Substitutions in a nanobody against a DUF3224 protein

A tryptophan on a beta strand marked this site on the target, a DUF3224 domain-containing protein from the Terrabacteria group. Much of the remaining surface consisted of alanine, glycine, threonine and acidic residues. All structures and outcomes here were predicted by computer, and none was checked by experiment.

Target sequence: MSVKASGTFDVTGWDEQAKDTRPDGTVVTRVRVTKTFHGDLAGTSVTEIQTVTTAAGPTAYVGVECFEGTLHGRKGTFVLQHSAGNDAAGEEWLRWQIVSTSGTGALAGLHGEGQITVDGDGRHFYALDYELP

Starting nanobody sequence: QVQLVESGGGMVQPGGSLRLSCAASGFPVKFLIMSWVRRAPGKGPEWVSTIRGKRGITNYADSVKGRFTISRDNAKNTLYLQMNSLKPEDTALYYCAARRFLYPEIHWGQGTQVTVSS

A model of the two together, with the target as the first chain:
């Protein structure tokens, strides 16, 4: 049985580490991203991502997001697989999934997945559906 | 590099209309999250409207809802703001802003002045 968690986050850092422009105009960038979470998640994360933007415009990324803080007041760390992108028609997709057995402390045994959305004024909202044993 | 150039500002009487344009280059507007932001004299920036996604989902600030319409032309790579029933309170420097999907960096135009007075 799953528990829902929600809130907002701020992107506090976007540090481009490397950039490669391929001959066809595809751009691949490695980025270190930091976030501060508010609400049911309270804490910070660091995400190592690779982004891809094609010459035609579609963008995607994949990365590993390491969270530290509290989830509904339970203290620990955990890791999420994080990927997102859009297709040639502009349809957006996102996967934000807790890596099994990555939870520590009071979050040991955590599993689940979530969603991230952005409202009209650019604020990031998250929703996480999770289980703890 | 995303570049944005606004045009279409000017002086208009209360109750009048203007259409602002924002020509984008360096990235297709179809894949950008695009906004209009205004700065009135002596005030901070105020978000006006945003358009995003394939379906062109739009959002508006309450102060302009029903009077302003955001739109885009993907073929011309241009963003628009149709402003109707203008009020003196709408007097401001209007900026086009764009953010690439998934990126936090905001690209700004230089702005176009709208003045509503008799």
């Amino acid at each position: 049985m799953s528990v829902k968690a929600s809130g907002t986050f701020d992107v506090t850092g976007w540090d481009e580490q490397a950039k490669d422009t391929r001959p066809d105009g595809t751009v691949v960038t490695r980025v270190r991203v930091t976030k501060t979470f508010h609400g049911d998640l309270a804490g910070t994360s660091v995400t190592e991502i690779q982004t891809v933007t094609t010459a035609a415009g579609p963008t995607a990324y994949v990365g590993v997001e390491c969270f530290e803080g509290t989830l509904h007041g339970r203290k620990g760390t955990f890791v999420l697989q994080h990927s997102a992108g859009n297709d040639a028609a502009g349809e957006e997709w996102l996967r934000w999934q807790i890596v099994s057995t990555s939870g520590t402390g009071a979050l040991a045994g955590l599993h689940g997945e979530g969603q991230i959305t952005v409202d009209g004024d650019g604020r990031h909202f998250y929703a996480l559906d999770y289980e703890l044993p | 590099q995303v570049q944005l150039v606004e045009s279409g500002g000017g002086m208009v009487q209360p109750g009048g209309s203007l259409r602002l344009s924002c020509a984008a280059s360096g990235f297709p507007v179809k894949f950008l999250i695009m906004s209009w932001v205004r700065r009135a004299p002596g005030k901070g920036p105020e978000w006006v409207s945003t358009i995003r996604g394939k379906r062109g989902i739009t959002n508006y600030a309450d102060s302009v809802k029903g009077r302003f319409t955001i739109s885009r032309d993907n073929a011309k790579n241009t963003l628009y703001l149709q402003m109707n029933s203008l009020k003196p309170e709408d007097t401001a420097l209007y900026y086009c802003a764009a953010r690439r999907f998934l990126y936090p960096e905001i690209h700004w135009g230089q702005g176009t002045q709208v003045t509503v007075s008799s």

Numbering ran sequentially along each chain, not by an antibody scheme. At the start, the binder's CDR3 loop lay against target Trp14 and nearby strands, CDR1 and CDR2 met the stretch from target Ala88 to Glu92, and binder Trp47 and Thr50 held target Gly120. Each variant was compared with the working design, the best one found up to then.

Variant 1 changed binder Phe27 to Ser and Gly53 to Arg. The phenylalanine had rested on target Thr53 and Gly57, and the glycine had grazed Glu92. The variant ranked worse and was dropped. It could not be placed reliably on the target, so no contacts were available to explain the result.

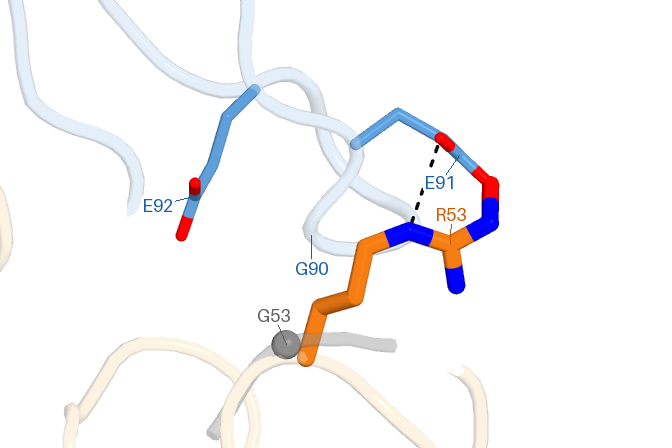
Binder Gly53 to Arg near target Gly90, Glu91 and Glu92, with the old residue gray, the new one orange and the target blue. The close-ups each come from a single predicted structure, whose polar contacts are dashed; the text counts only contacts that most of the models share.

Variant 2 changed Phe31 to Thr and Arg52 to Ser. The ring had covered target Gly57, Pro58, Ala88 and Gly90, while the arginine had formed a salt bridge with Glu92. Predicted binding was essentially unchanged, and neither was kept. Both smaller residues largely withdrew from the target, but binder Lys54 took over the bridge to Glu92, which may have compensated.

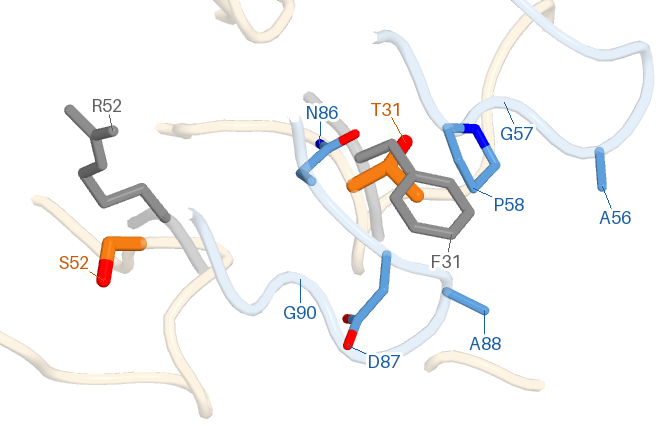
Binder Phe31 to Thr and Arg52 to Ser, with target Gly57, Pro58, Asn86, Ala88 and Gly90.

Variant 3 combined Asn59 to Ile with Arg99 to Tyr. The asparagine had no lasting partner, and the arginine had only brushed target Val118, Gly122 and His124. The pair ranked about level and was set aside. Ile59 remained unengaged, while Tyr99 leaned on target Val118 and Gly122 and hydrogen-bonded to the Asp119 backbone. Loss of the bond from binder Thr50 to target Gly120 possibly offset this.

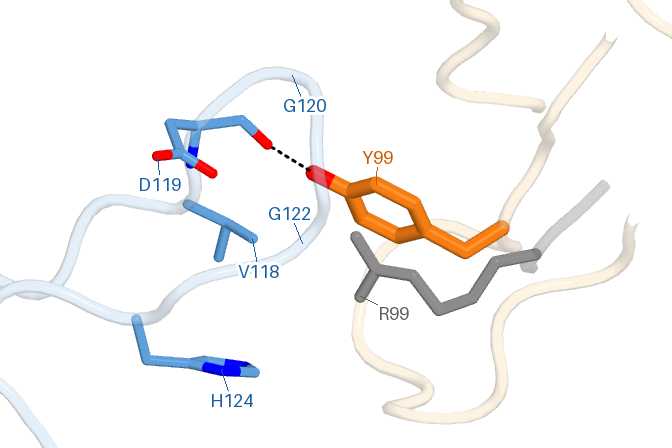
Binder Arg99 to Tyr beside target Val118, Asp119, Gly122 and His124.

In variant 4, Phe27 to Gly removed the ring lying on target Thr53 and Gly57, and Lys54 to Glu reversed a charge beside target Ala89, Gly90 and Glu91. Predicted affinity held steady, and the working design stood. Gly27 lost touch with the target and binder Arg100 lost its bond to target Thr53, but Glu54 still met Ala89 and Gly90. Neither original side chain appeared essential here.

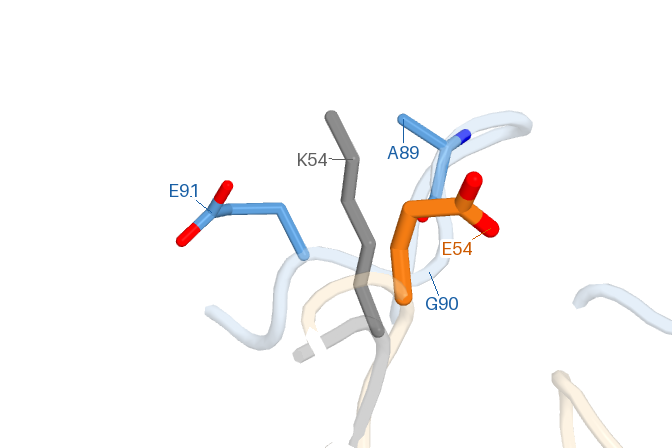
Binder Lys54 to Glu against target Ala89, Gly90 and Glu91.

Variant 5 changed Thr50 to Asn. The threonine had sat against target Gly120 and hydrogen-bonded to its backbone. Predicted binding was about the same, and the substitution was not adopted. Asparagine kept the packing without the bond, suggesting that this bond alone contributed little.

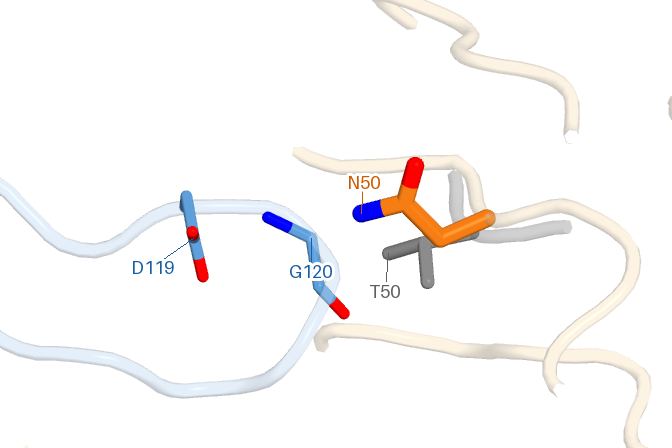
Binder Thr50 to Asn next to target Asp119 and Gly120.

Variant 6 changed Leu102 to Phe in CDR3, where the leucine had contacted target Ala60, Tyr61 and Ala84. Predicted affinity rose, and this became the working design. The ring kept target Ala60 and Tyr61, gave up Ala84, and reached Trp14, Thr51 and Thr59. A broader nonpolar side chain probably filled the space among these aromatic rings and threonines more completely.

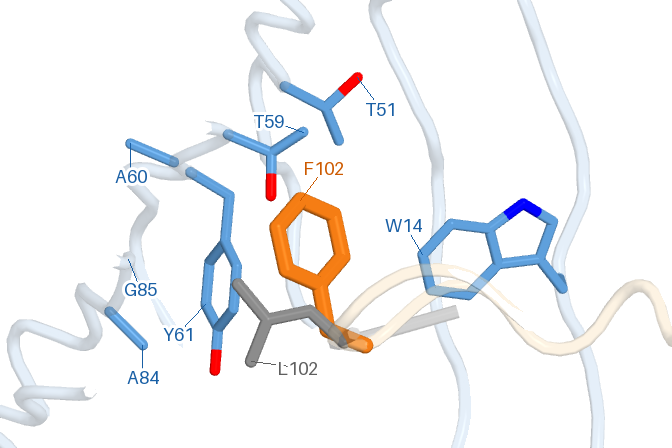
Binder Leu102 to Phe among target Trp14, Thr51, Thr59, Ala60, Tyr61 and Ala84.

Variant 7 changed the adjacent Phe101 to Asn. Its ring had lain across target Ala84, Gly85 and Glu92. Predicted binding was reduced, so phenylalanine stayed. Asparagine hydrogen-bonded to Glu92, but the packing vanished and binder Phe102 lost target Trp14. Small target residues leave a flat surface that suits a ring, and a polar bond apparently could not replace that coverage.

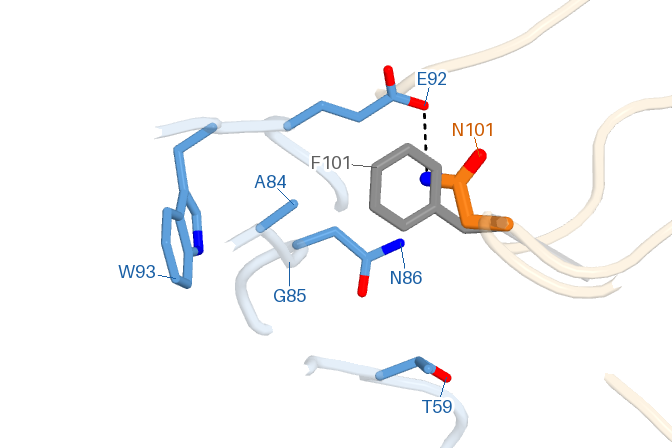
Binder Phe101 to Asn over target Ala84, Gly85, Asn86 and Glu92.

Variant 8 changed Arg99 to Ile, at a position that had skimmed target Val118 and Gly122. It ranked much the same and was not retained. Isoleucine only brushed the target from Asp119 to Gly122. Binder Ser35 and Arg52 gained bonds to the target backbone while Trp47 and Thr50 lost theirs, perhaps an even exchange.

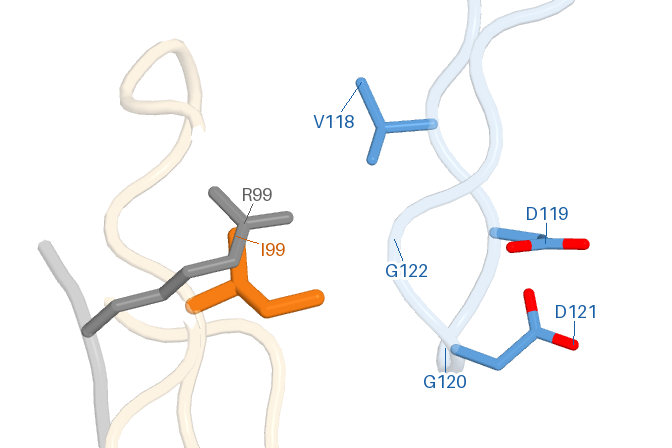
Binder Arg99 to Ile alongside target Val118 through Gly122.

Variant 9 changed Ile33 to Trp in CDR1. The isoleucine had made no consistent contact with the target. The substitution was predicted to boost binding and was carried forward. Tryptophan packed against target Glu92 and Val118 and hydrogen-bonded to Glu92, while binder Arg52 traded its salt bridge for a bond to the Val118 backbone. The indole likely suited this mixed patch by offering reach, a nonpolar face and an NH donor.

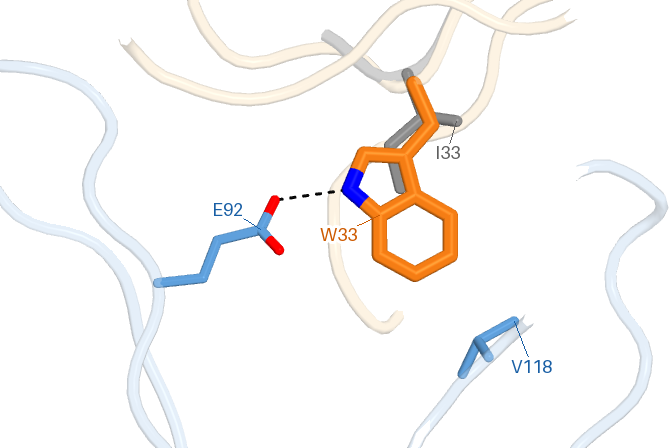
Binder Ile33 to Trp with target Glu92 and Val118.

Variant 10 paired Arg99 to Gln with Pro104 to Asp. The arginine by then had no steady partner, and the proline rested on target Trp14. Predicted affinity fell sharply, and both were discarded. No dependable complex emerged. Putting a charge beside Trp14 and losing proline's rigidity was a plausible cause, since position 99 had tolerated other residues, but the substitutions were not separated.

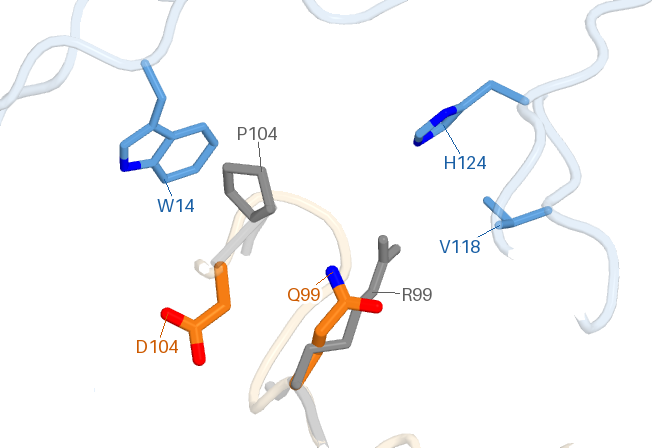
Binder Pro104 to Asp and Arg99 to Gln, overlaid on the earlier design's pose, with target Trp14, Val118 and His124.

Variant 11 changed Arg55 to Lys in CDR2, where the arginine had formed a salt bridge with target Glu91. Predicted affinity hardly moved, and arginine remained. Lysine kept the charge but made no lasting contact, so the bridge was probably worth little, as is common for ion pairs exposed to water.

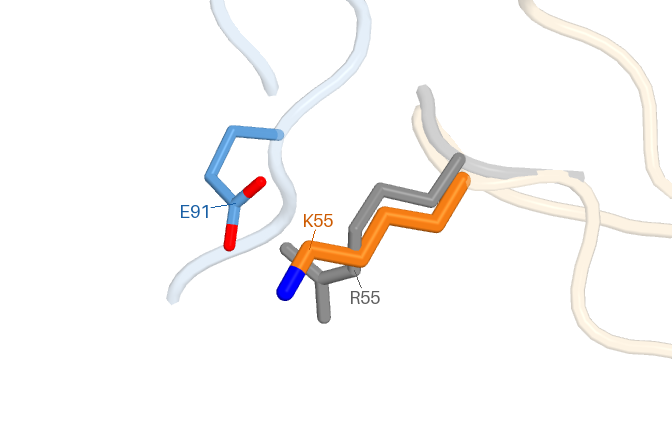
Binder Arg55 to Lys near target Glu91.

Variant 12 changed Lys30 to Arg and Arg55 to His. The old residues had bonded to the target's Ala88 backbone and Glu91 side chain, respectively. Predicted binding was effectively unchanged, and neither was taken up. Arg30 preserved the backbone bond and added target Ala89, while His55 scarcely reached Glu91, again suggesting a dispensable bridge.

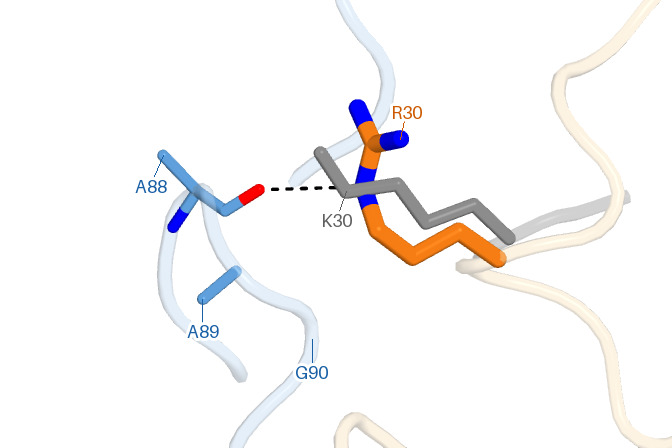
Binder Lys30 to Arg beside target Ala88, Ala89 and Gly90.

Variant 13 changed Ser35 to Tyr. The serine had lightly touched target Gly120. The substitution was predicted to diminish binding and was rejected. Tyrosine only grazed target Gly120 and Gly122, while binder Arg99 and Pro104 gained contacts with target Gly122 and Val11, respectively. These contacts did not explain the decline.

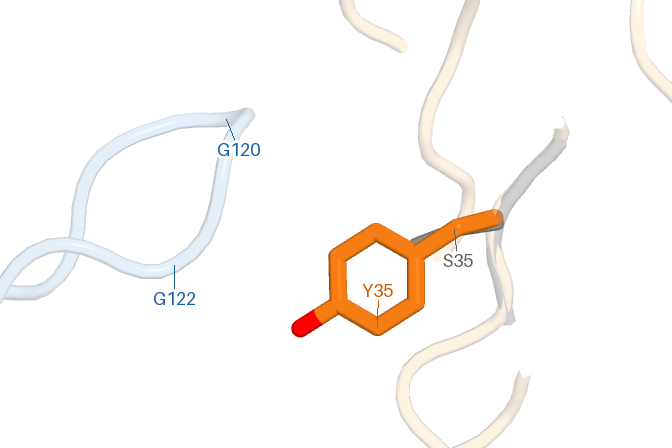
Binder Ser35 to Tyr near target Gly120 and Gly122.

Variant 14 changed Lys30 to Met, replacing the residue hydrogen-bonded to the backbone of target Ala88. It ranked on a par with the working design, which was retained. Methionine lay against target Ala89 instead, implying that neither the charge nor the bond was required.

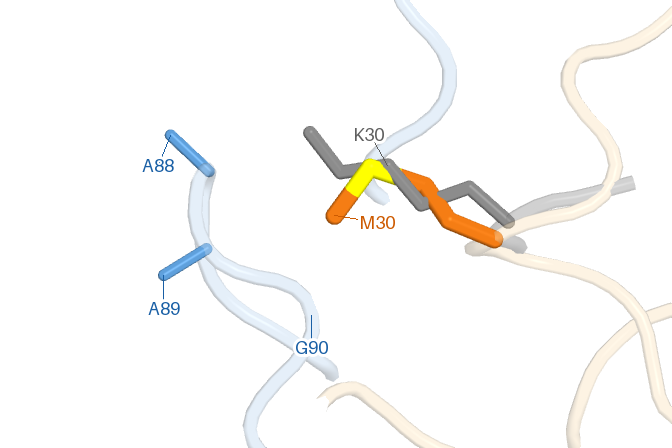
Binder Lys30 to Met with target Ala88, Ala89 and Gly90.

Variant 15 combined Lys30 to Leu with Tyr103 to Leu. The lysine had bonded to target Ala88, and the tyrosine had leaned on target Trp14 while hydrogen-bonding to Thr51 and Thr53. Predicted affinity increased, and both entered the working design. Leu30 just brushed target Ala88 through Gly90, and Leu103 kept Trp14 without the polar bonds. Binder Phe31 gained target Ala56, binder Phe101 regained target Asn86, and binder Arg100 bonded to the backbone of target Thr54. A smaller residue at 103 may have let its neighbors settle closer, though neither substitution was tested alone.

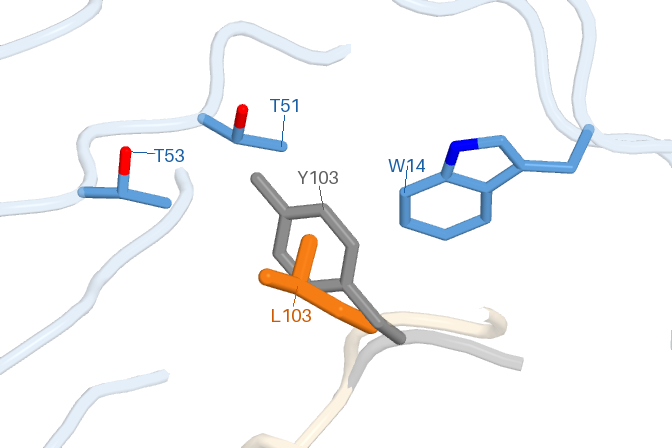
Binder Tyr103 to Leu against target Trp14, Thr51 and Thr53.

Variant 16 changed Arg52 to Tyr and Phe102 to Tyr. The arginine had bonded to the backbone of target Val118, and the phenylalanine had nestled among target Trp14, Thr51, Thr59, Ala60 and Tyr61. The pair ranked far worse and was dropped. Tyr52 merely grazed target Glu92, Tyr102 packed only against Tyr61 and Leu94, and binder Lys54 lost a backbone bond to target Gly90. A hydroxyl is costly to bury and may have displaced the ring at 102, but the change at 52 could also have contributed.

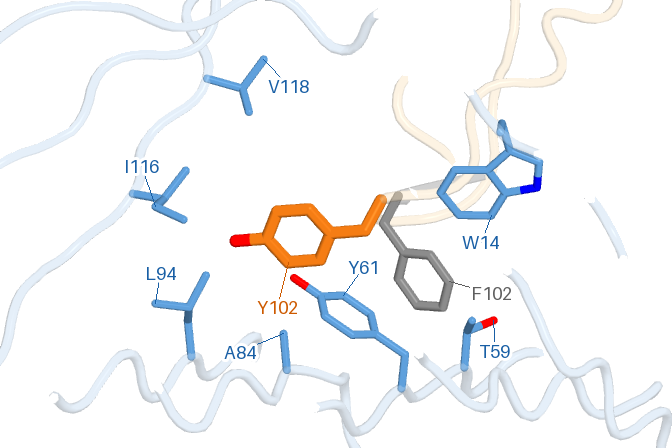
Binder Phe102 to Tyr among target Trp14, Thr59, Tyr61 and Leu94.

Variant 17 changed Phe27 to Trp and Gly53 to Leu. The phenylalanine had rested on target Gly57, and the glycine had skimmed Gly90 and Glu92. Predicted affinity decreased, and neither was kept. Trp27 still met target Gly57 and Leu53 pressed on Glu92, but the bonds to the target backbone at Gly90 and Thr54 disappeared, as did binder Phe31's contact with Ala56. Added bulk may have shifted the loops. Both variants that enlarged binder Gly53 ranked worse, although both also altered position 27.

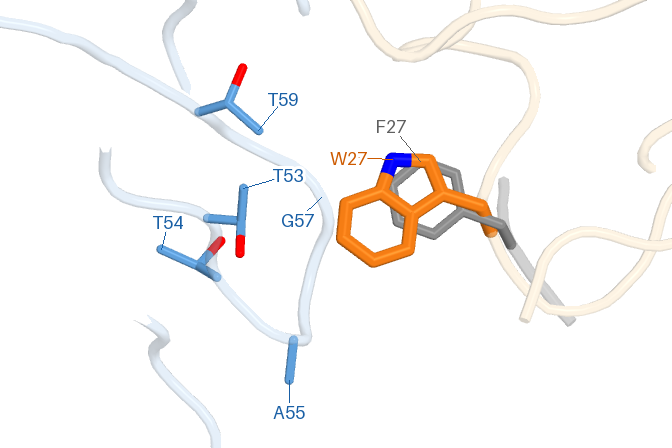
Binder Phe27 to Trp near target Thr53, Thr54, Ala55 and Gly57.

Variant 18 changed Phe31 to Gly and Arg100 to Asn. The ring had spanned target Ala56, Gly57, Pro58, Ala88 and Gly90, and the arginine had lain along target Thr53 and Thr59 while bonding to the Thr54 backbone. Predicted binding was greatly reduced, and the working design stood. Gly31 only brushed target Asn86, and Asn100 was left with a hydrogen bond to Thr59. Lost packing was the likely cause. Since threonine at 31 had been tolerated in variant 2, the missing ring alone might not account for it.

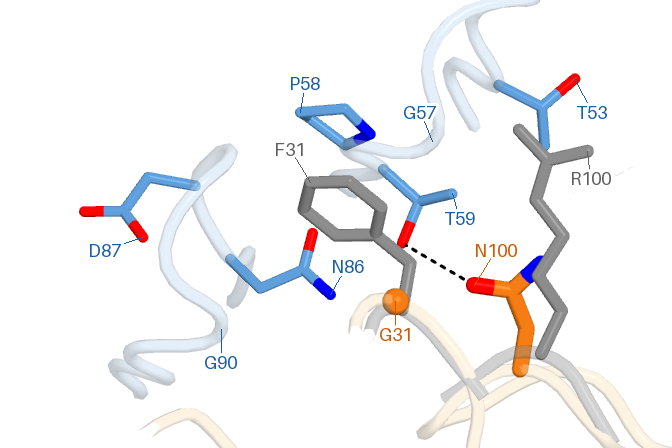
Binder Phe31 to Gly and Arg100 to Asn, with target Thr53, Gly57, Pro58, Thr59 and Asn86.

The best design overall was variant 15, carrying Lys30 to Leu, Ile33 to Trp, Leu102 to Phe and Tyr103 to Leu. It ranked far better than the starting nanobody, and its interface was modelled with confidence.

Final sequence: QVQLVESGGGMVQPGGSLRLSCAASGFPVLFLWMSWVRRAPGKGPEWVSTIRGKRGITNYADSVKGRFTISRDNAKNTLYLQMNSLKPEDTALYYCAARRFFLPEIHWGQGTQVTVSS

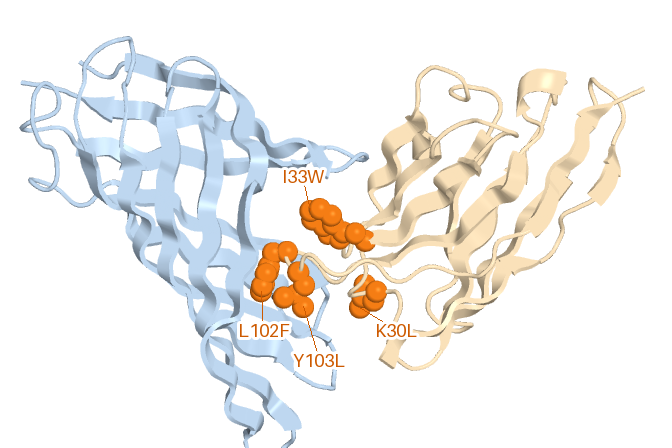
The final complex, with the target pale blue, the binder pale orange and the side chains that differ from the start as orange spheres.

The predictions favored a binder that covered target Trp14 and the neighboring strands with nonpolar CDR3 side chains: phenylalanine at 102 between target Trp14 and Tyr61, and another at 101 over target Gly85. They also favored tryptophan at binder position 33, able to pack against target Val118 and bond to Glu92. Each of these was supported by a single substitution. Support for leucine at 103 and proline at 104 against Trp14, and for arginine at 100 and phenylalanine at 31 along target Thr53 through Thr59, came only from paired changes.

Binder positions 30, 55 and 99 were tolerant, and individual salt bridges and hydrogen bonds often proved expendable. The predictions argued against a small polar residue at 101 or tyrosine at 35. With less certainty about individual causes, they also disfavored tyrosines at 52 and 102, a negative charge at 104, bulk at 53, and shortening the side chains at 31 and 100 together.